# Side-chain replacements in a minibinder against Polynucleobacter glutathione peroxidase

Target, glutathione peroxidase from Polynucleobacter: MTFPRLQDEAPQNLCQYQSKVIMVVNTASFCGFSSQYEGLEKIYAKYQDQGFVVLGFPSNDFGHQEPGSNKAIADVCKNTYDVKFPMFAKSVVSGNNPNPLFKMLIAKTGTTPKWNFYKYSIDRNGNAIASFGSMTKPTSSSITNKIEKLLGEKVQ

Starting minibinder: SAQALADLRELLDELIRELRENPEDAPEYRRGLDAMYRYYMRNYGGDADIREALREGYARFDEVVAQ

Structure prediction before any mutation:
Amino acid sequence: MTFPRLQDEAPQNLCQYQSKVIMVVNTASFCGFSSQYEGLEKIYAKYQDQGFVVLGFPSNDFGHQEPGSNKAIADVCKNTYDVKFPMFAKSVVSGNNPNPLFKMLIAKTGTTPKWNFYKYSIDRNGNAIASFGSMTKPTSSSITNKIEKLLGEKVQ
Amino acid sequence: SAQALADLRELLDELIRELRENPEDAPEYRRGLDAMYRYYMRNYGGDADIREALREGYARFDEVVAQ
Repeated sequence: MTFPRLQDEAPQNLCQYQSKVIMVVNTASFCGFSSQYEGLEKIYAKYQDQGFVVLGFPSNDFGHQEPGSNKAIADVCKNTYDVKFPMFAKSVVSGNNPNPLFKMLIAKTGTTPKWNFYKYSIDRNGNAIASFGSMTKPTSSSITNKIEKLLGEKVQ
Repeated sequence: SAQALADLRELLDELIRELRENPEDAPEYRRGLDAMYRYYMRNYGGDADIREALREGYARFDEVVAQ
């Protein structure tokens, strides 16, 4: 799967994250929960050297809270939240035709995003394992325990 | 619809739980609640159960903040 990078739309093949534990998040810059960018950055910083990555997918699907251009979104992520994890160009994540990654996540977990900041965990073998709701803070023990468990598992 | 109502109730329950655990973040949770209100009223405002669930969500929010 290939997606345009947020800041410059350069195509990014997700195979570059092979063997990492991945958290996929549908984001919005003007959501009431946009402080979750800070929590996502914290867990990314804590676990990245162990093979963890956060992949952020901006979406305007819920409440029109990501209306801006990809450049405007990138500016908010950089200047307001100092986001260092990979972010991608704005896309659809719900409804009848979500982007291919969210289509797979929904099919495998049985959970469609119901609001901004749903989180999906993918193990080192590329298996979609769990989902977490919008209100679950990225730094909560339910999330950090899952990350640590998946990081401890062997590839294959 | 029945699915929209179930989704809204789940979101509201999660929001109130997080508010109780993090009362200092009440302004942020209120902005989230207001955004949910606008979305659900725009898309489901003709559904009386949806309107009632939203009203109850605000009442629960106000009750927690008053503690």

All complexes described here were modeled, and every binding outcome is a prediction rather than a measurement.

## Glu14Lys, Glu28Lys and Arg31Val

With Glu14Lys, Glu28Lys and Arg31Val, the binder was predicted to hold the target less avidly than the starting design, which remained the running best. Glu14, in the binder's first helix, had rested on target Met135. In the second helix, Glu28 had met target Phe33 and hydrogen-bonded to Ser35, while Arg31 grazed target Gly32. The mutant could not be placed reliably, leaving the cost of the two charge reversals uncertain.

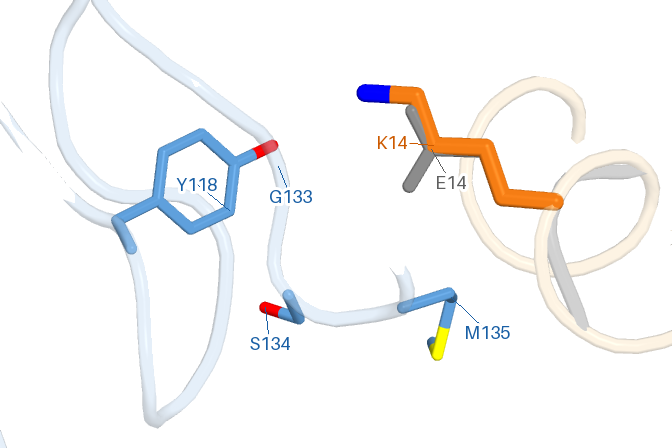
Glu14Lys overlaid on the earlier pose near target Tyr118 and Met135, with the old side chain gray, the new one orange and target residues blue. Each close-up shows one of several predicted models, with close polar atoms joined by dashes; the discussion ignores those that don't recur across predictions.

## Leu11Phe and Met36Val

When Leu11Phe and Met36Val were applied, computed binding went down. Binder Leu11 and Met36, one from each helix, had both lain against target Trp115 and Met135, with Met36 also reaching Phe33. Both replacements kept nonpolar character but changed shape. No dependable pose emerged to explain the loss.

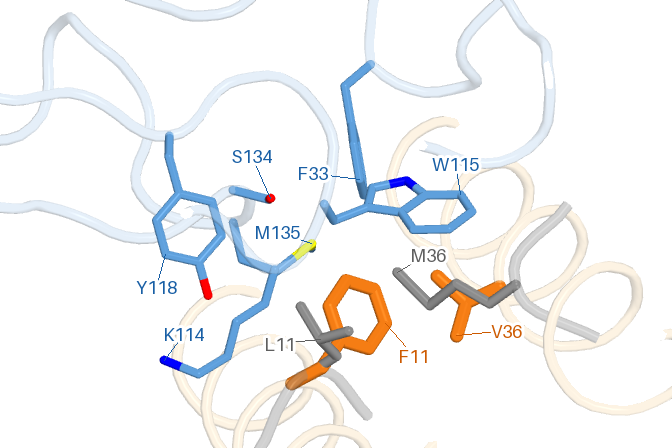
Leu11Phe and Met36Val beside target Phe33, Trp115 and Met135.

## Glu10Asp, Glu14Asp and Glu18Leu

Glu10Asp, Glu14Asp and Glu18Leu together were expected to weaken binding. Along the first helix, Glu10 had brushed target Lys114 and Tyr118, while Glu14 and Glu18 leaned on target Met135. Aspartate retains the charge but has one less methylene for packing. Lost reach may have mattered, although the mutant's placement was too uncertain to tell.

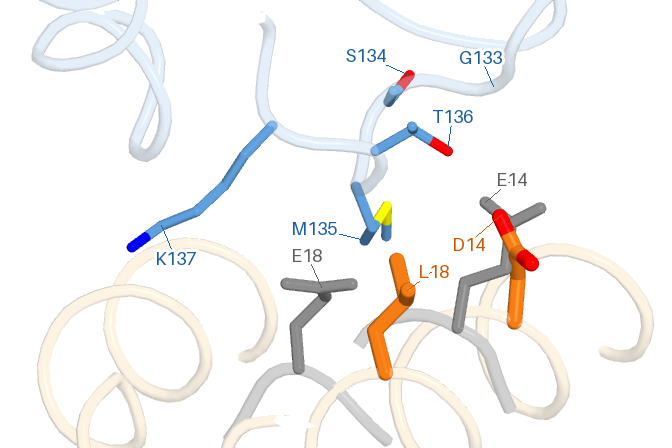
Glu14Asp and Glu18Leu near target Met135, Thr136 and Lys137.

## Asp7Ile and Leu15Tyr

In the prediction, Asp7Ile and Leu15Tyr in the binder weakened binding. These first-helix positions had touched target Lys114 and Met135, respectively. The pair removed an acid beside a lysine and put a bulky phenol at a nonpolar contact. Either could have been unfavorable, but the model settled on no clear arrangement.

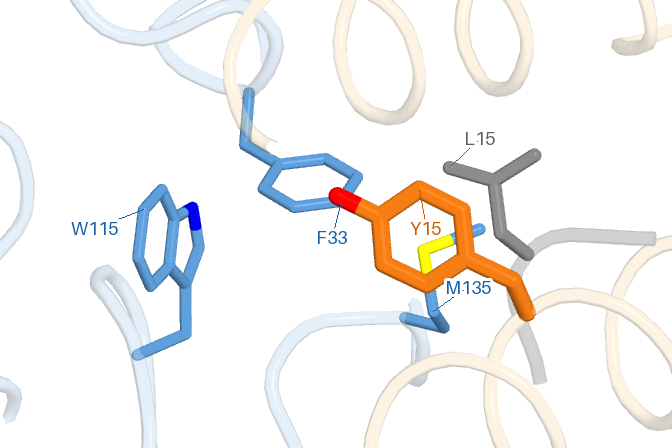
Leu15Tyr near target Phe33, Trp115 and Met135.

## Tyr29Asn and Tyr39Asp

For the Tyr29Asn and Tyr39Asp mutant, predicted binding persisted about unchanged, and the running best was kept. Binder Asn29 gave up the tyrosine's contact with target Phe33. Farther along the second helix, Tyr39 had covered target Phe62, Gly63 and Trp115; Asp39 instead hydrogen-bonded to Gln65, Trp115 and the Gly32 backbone.

The binder shifted, bringing its Ala35 against target Gly32 and Phe33 and its Asn43 against Gly63. It lost contacts from its Glu18, Glu28 and Met36 to target Met135, Ser35 and Trp115, respectively. The gains apparently offset the losses.

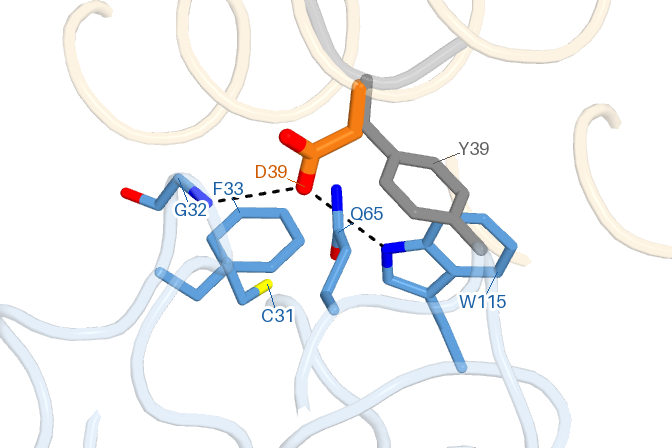
Tyr39Asp near target Gly32, Gln65 and Trp115, with the old binder overlaid on the new pose.

## Glu18Asp and Arg31His

With Glu18Asp and Arg31His, the modeled complex seemed more loosely bound and had no well-defined pose. Binder Glu18 had lain on target Met135, whereas Arg31 only skimmed target Gly32. A shorter acid at position 18 plausibly offered the methionine less nonpolar surface, though the two effects were not separated.

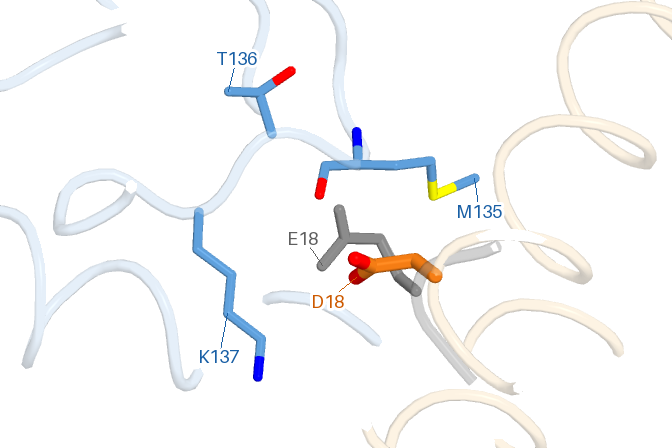
Glu18Asp beside target Met135, Thr136 and Lys137.

## Glu28Gln and Tyr29Arg

With Glu28Gln and Tyr29Arg, the binder might well bind less avidly, according to the model. Both original residues, early in the second helix, had contacted target Phe33. Tyr29 had already proved dispensable in one mutant, so the added positive charge near target Lys137 was a likelier suspect than the missing ring. No trustworthy pose was available to check this.

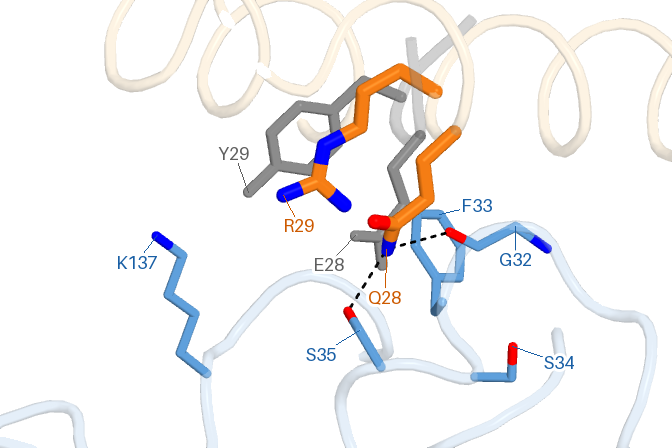
Glu28Gln and Tyr29Arg near target Phe33, Ser35 and Lys137.

## Leu11Gln and Asn22Glu

Once Leu11Gln and Asn22Glu were introduced, predicted binding fell. Binder Leu11 had nestled against target Trp115 and Met135, and Asn22, in the loop between the helices, had hydrogen-bonded to target Lys137. A polar amide on the hydrophobic patch may have cost more than an acid near the lysine could repay, but the new contacts were unresolved.

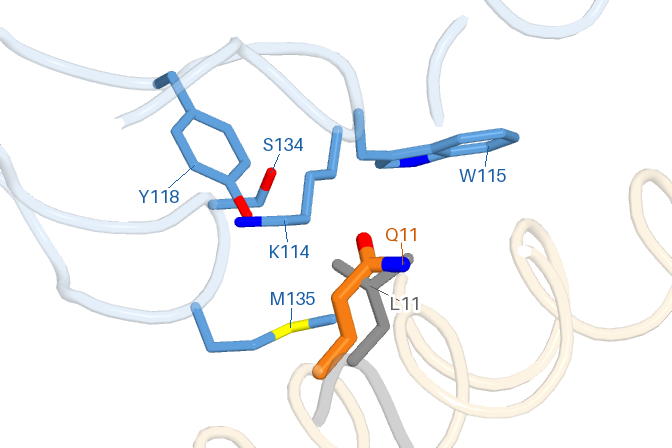
Leu11Gln beside target Lys114, Trp115 and Met135.

## Pro27Gly and Ala35Ser

Pro27Gly and Ala35Ser were expected to leave binding much as it was, and neither was retained. Binder position 27 made no lasting target contact in either form. Ala35, in the second helix, had just reached target Gln65 and Trp115, and serine added a hydrogen bond to Gln65. Such a bond can bring little net gain when it replaces bonds to water.

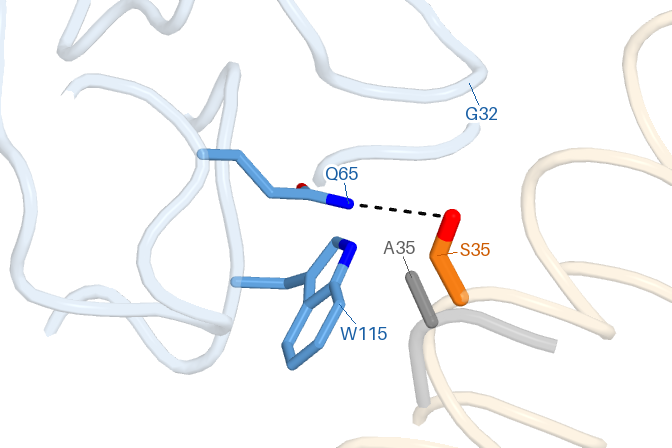
Ala35Ser near target Gly32, Gln65 and Trp115.

## Asp7Gln, Glu18Arg and Asn22Ser

As computed, Asp7Gln, Glu18Arg and Asn22Ser weakened the binder's hold. The original residues had touched target Lys114, Met135 and Lys137, respectively. Removing two acids and adding an arginine made the binder more positive opposite those lysines. Repulsion was therefore possible, though the mutant's position remained indeterminate.

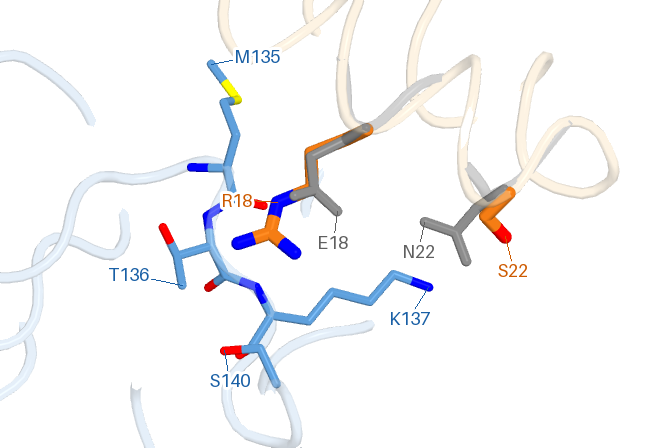
Glu18Arg and Asn22Ser overlaid on the earlier pose near target Met135, Thr136 and Lys137.

## Glu10Arg and Glu14Tyr

For the Glu10Arg and Glu14Tyr mutant, binding probably deteriorated, the model indicated. Binder Glu10 had sat at the edge of target Lys114, and Glu14 against Met135. The replacements again stripped acids from the first helix and put a cation near a lysine. Without a reliable pose, an electrostatic cause remained conjecture.

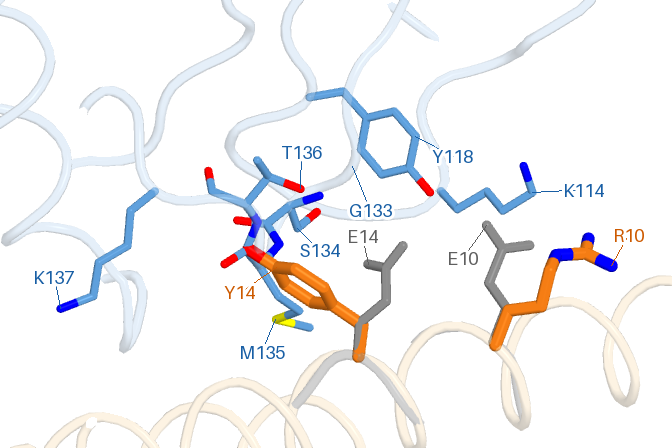
Glu10Arg and Glu14Tyr overlaid on the earlier pose near target Lys114, Tyr118 and Met135.

## Glu18Phe and Ala35Asp

With Glu18Phe and Ala35Asp, the modeled complex seemed more tightly bound, and this mutant became the running best. Binder Phe18 kept the contact with target Met135 and extended it to Thr136, as might suit a broad ring. Binder Asp35 accepted hydrogen bonds from target Gln65 and the Gly32 backbone, where alanine could form none.

Binder Arg31 also bonded to that backbone, and Tyr39 reached target His64. Meanwhile, binder Leu11 and Met36 left target Met135, and Glu28 lost its bond to target Ser35. Neither replacement could be credited alone.

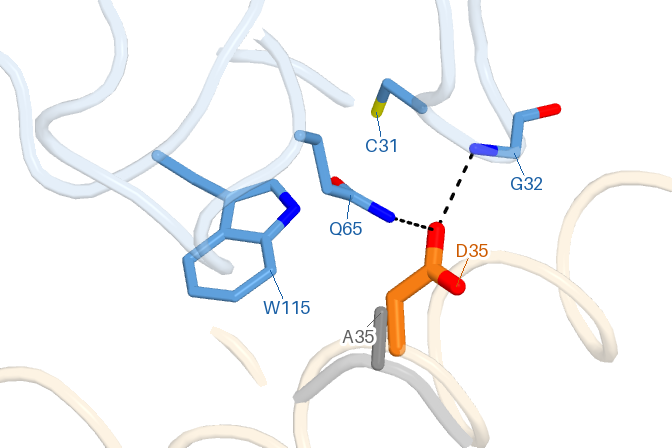
Ala35Asp beside target Gly32, Gln65 and Trp115.

## Leu11Phe, Glu28Leu and Gly32Ile

With Leu11Phe, Glu28Leu and Gly32Ile, the binder was predicted to bind more avidly still, and all three were carried forward. Leu11 had been touching target Lys114 and Trp115; Phe11 spanned Trp115, Ser134 and Met135. Binder Leu28 and Ile32, a helical turn apart, both covered target Gly32 and Phe33, where glutamate had met only Phe33 and glycine had scarcely reached it.

Binder Asp35 lost its backbone bond, and Arg31 moved its own to target Phe30. Added nonpolar burial presumably outweighed the lost polar contact. Leu11Phe had earlier appeared in a poorer mutant, so its value may have depended on its neighbors.

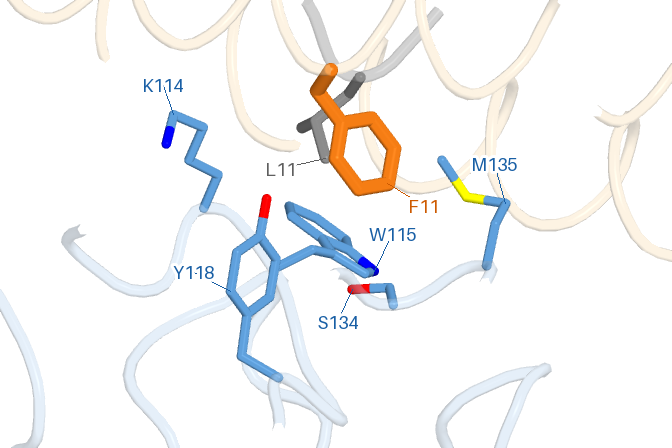
Leu11Phe against target Trp115, Ser134 and Met135.

## Glu14Lys and Leu28Asn

When Glu14Lys and Leu28Asn were applied to the new running best, computed binding dropped sharply, and no convincing pose remained. Binder Glu14 had lain on target Met135, and Leu28 on target Gly32 and Phe33. A short amide probably covered that surface poorly, and the charge reversal may have added to the damage.

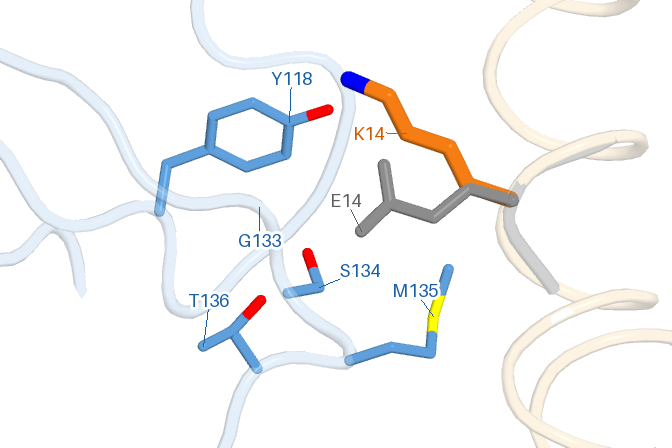
Glu14Lys overlaid on the earlier pose near target Tyr118, Ser134 and Met135.

## Glu10Tyr, Phe18Asn and Tyr29Phe

Glu10Tyr, Phe18Asn and Tyr29Phe were expected to weaken binding greatly. In the running best, binder Glu10 formed a salt bridge with target Lys114, while Phe18 and Tyr29 both touched target Met135. Losing the ion pair and the ring at position 18 seemed more consequential than losing a hydroxyl, but the mutant could not be positioned with any certainty.

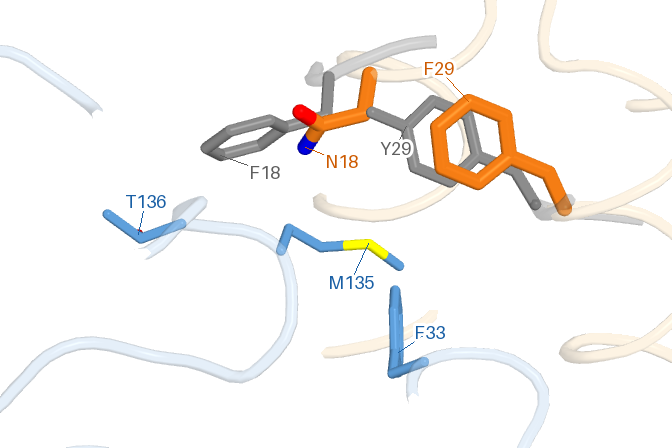
Phe18Asn and Tyr29Phe near target Phe33, Met135 and Thr136.

## Arg31His and Met36Val

By prediction, Arg31His and Met36Val strengthened binding, and both were kept. Binder His31 gave up arginine's bond to the target Phe30 backbone and only grazed target Gly32. Val36 preserved methionine's contact with target Trp115, while binder Phe11 slipped off target Ser134. These contacts did not explain the gain. Each replacement had previously belonged to a poorer mutant, suggesting that context mattered.

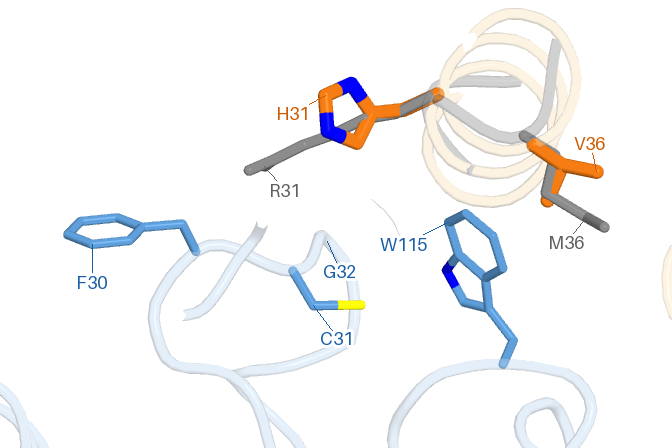
Arg31His and Met36Val near target Phe30, Gly32 and Trp115.

## What the predictions favor

The last mutant was the best overall, with a confidently modeled interface and far better predicted binding than the start. It carried Leu11Phe, Glu18Phe, Glu28Leu, Arg31His, Gly32Ile, Ala35Asp and Met36Val.

Final minibinder: SAQALADLREFLDELIRFLRENPEDAPLYRHILDDVYRYYMRNYGGDADIREALREGYARFDEVVAQ

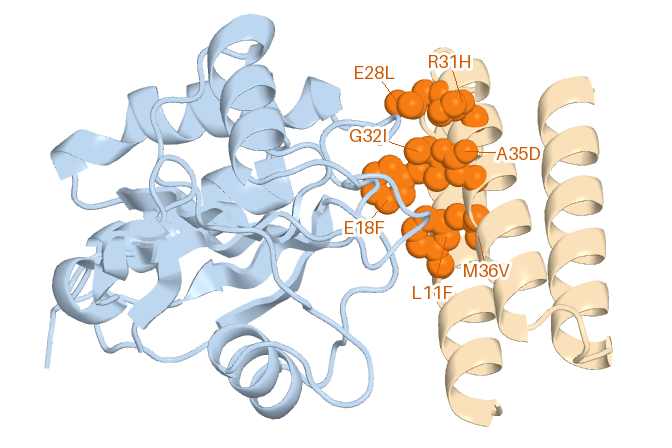
The final complex, with the target pale blue, the binder pale orange and side chains that differ from the start as orange spheres.

The predictions favored nonpolar cover for the target's loops. Binder Phe11 and Val36 met target Trp115; binder Phe11, Leu15, Phe18 and Tyr29 gathered around target Met135; and binder Leu28 and Ile32 covered target Gly32 and Phe33.

Acids and hydrogen-bonding groups suited the margins. Binder Asp7 and Glu10 faced target Lys114, Asp25 paired with target Lys137, and Asp35 bonded to target Gln65. Binder Tyr39 lay on target Phe62, Gly63 and Trp115 and bonded to the Asp61 backbone, while binder Arg42 bonded to target His64. Binder Glu14, on target Met135, appeared worth keeping, since every mutant that replaced it fared worse.

The models argued against added positive charge near the target's lysines and against polar replacements at binder positions 11, 18 and 28. Because replacements always came in groups, these preferences apply most securely to the combinations tried.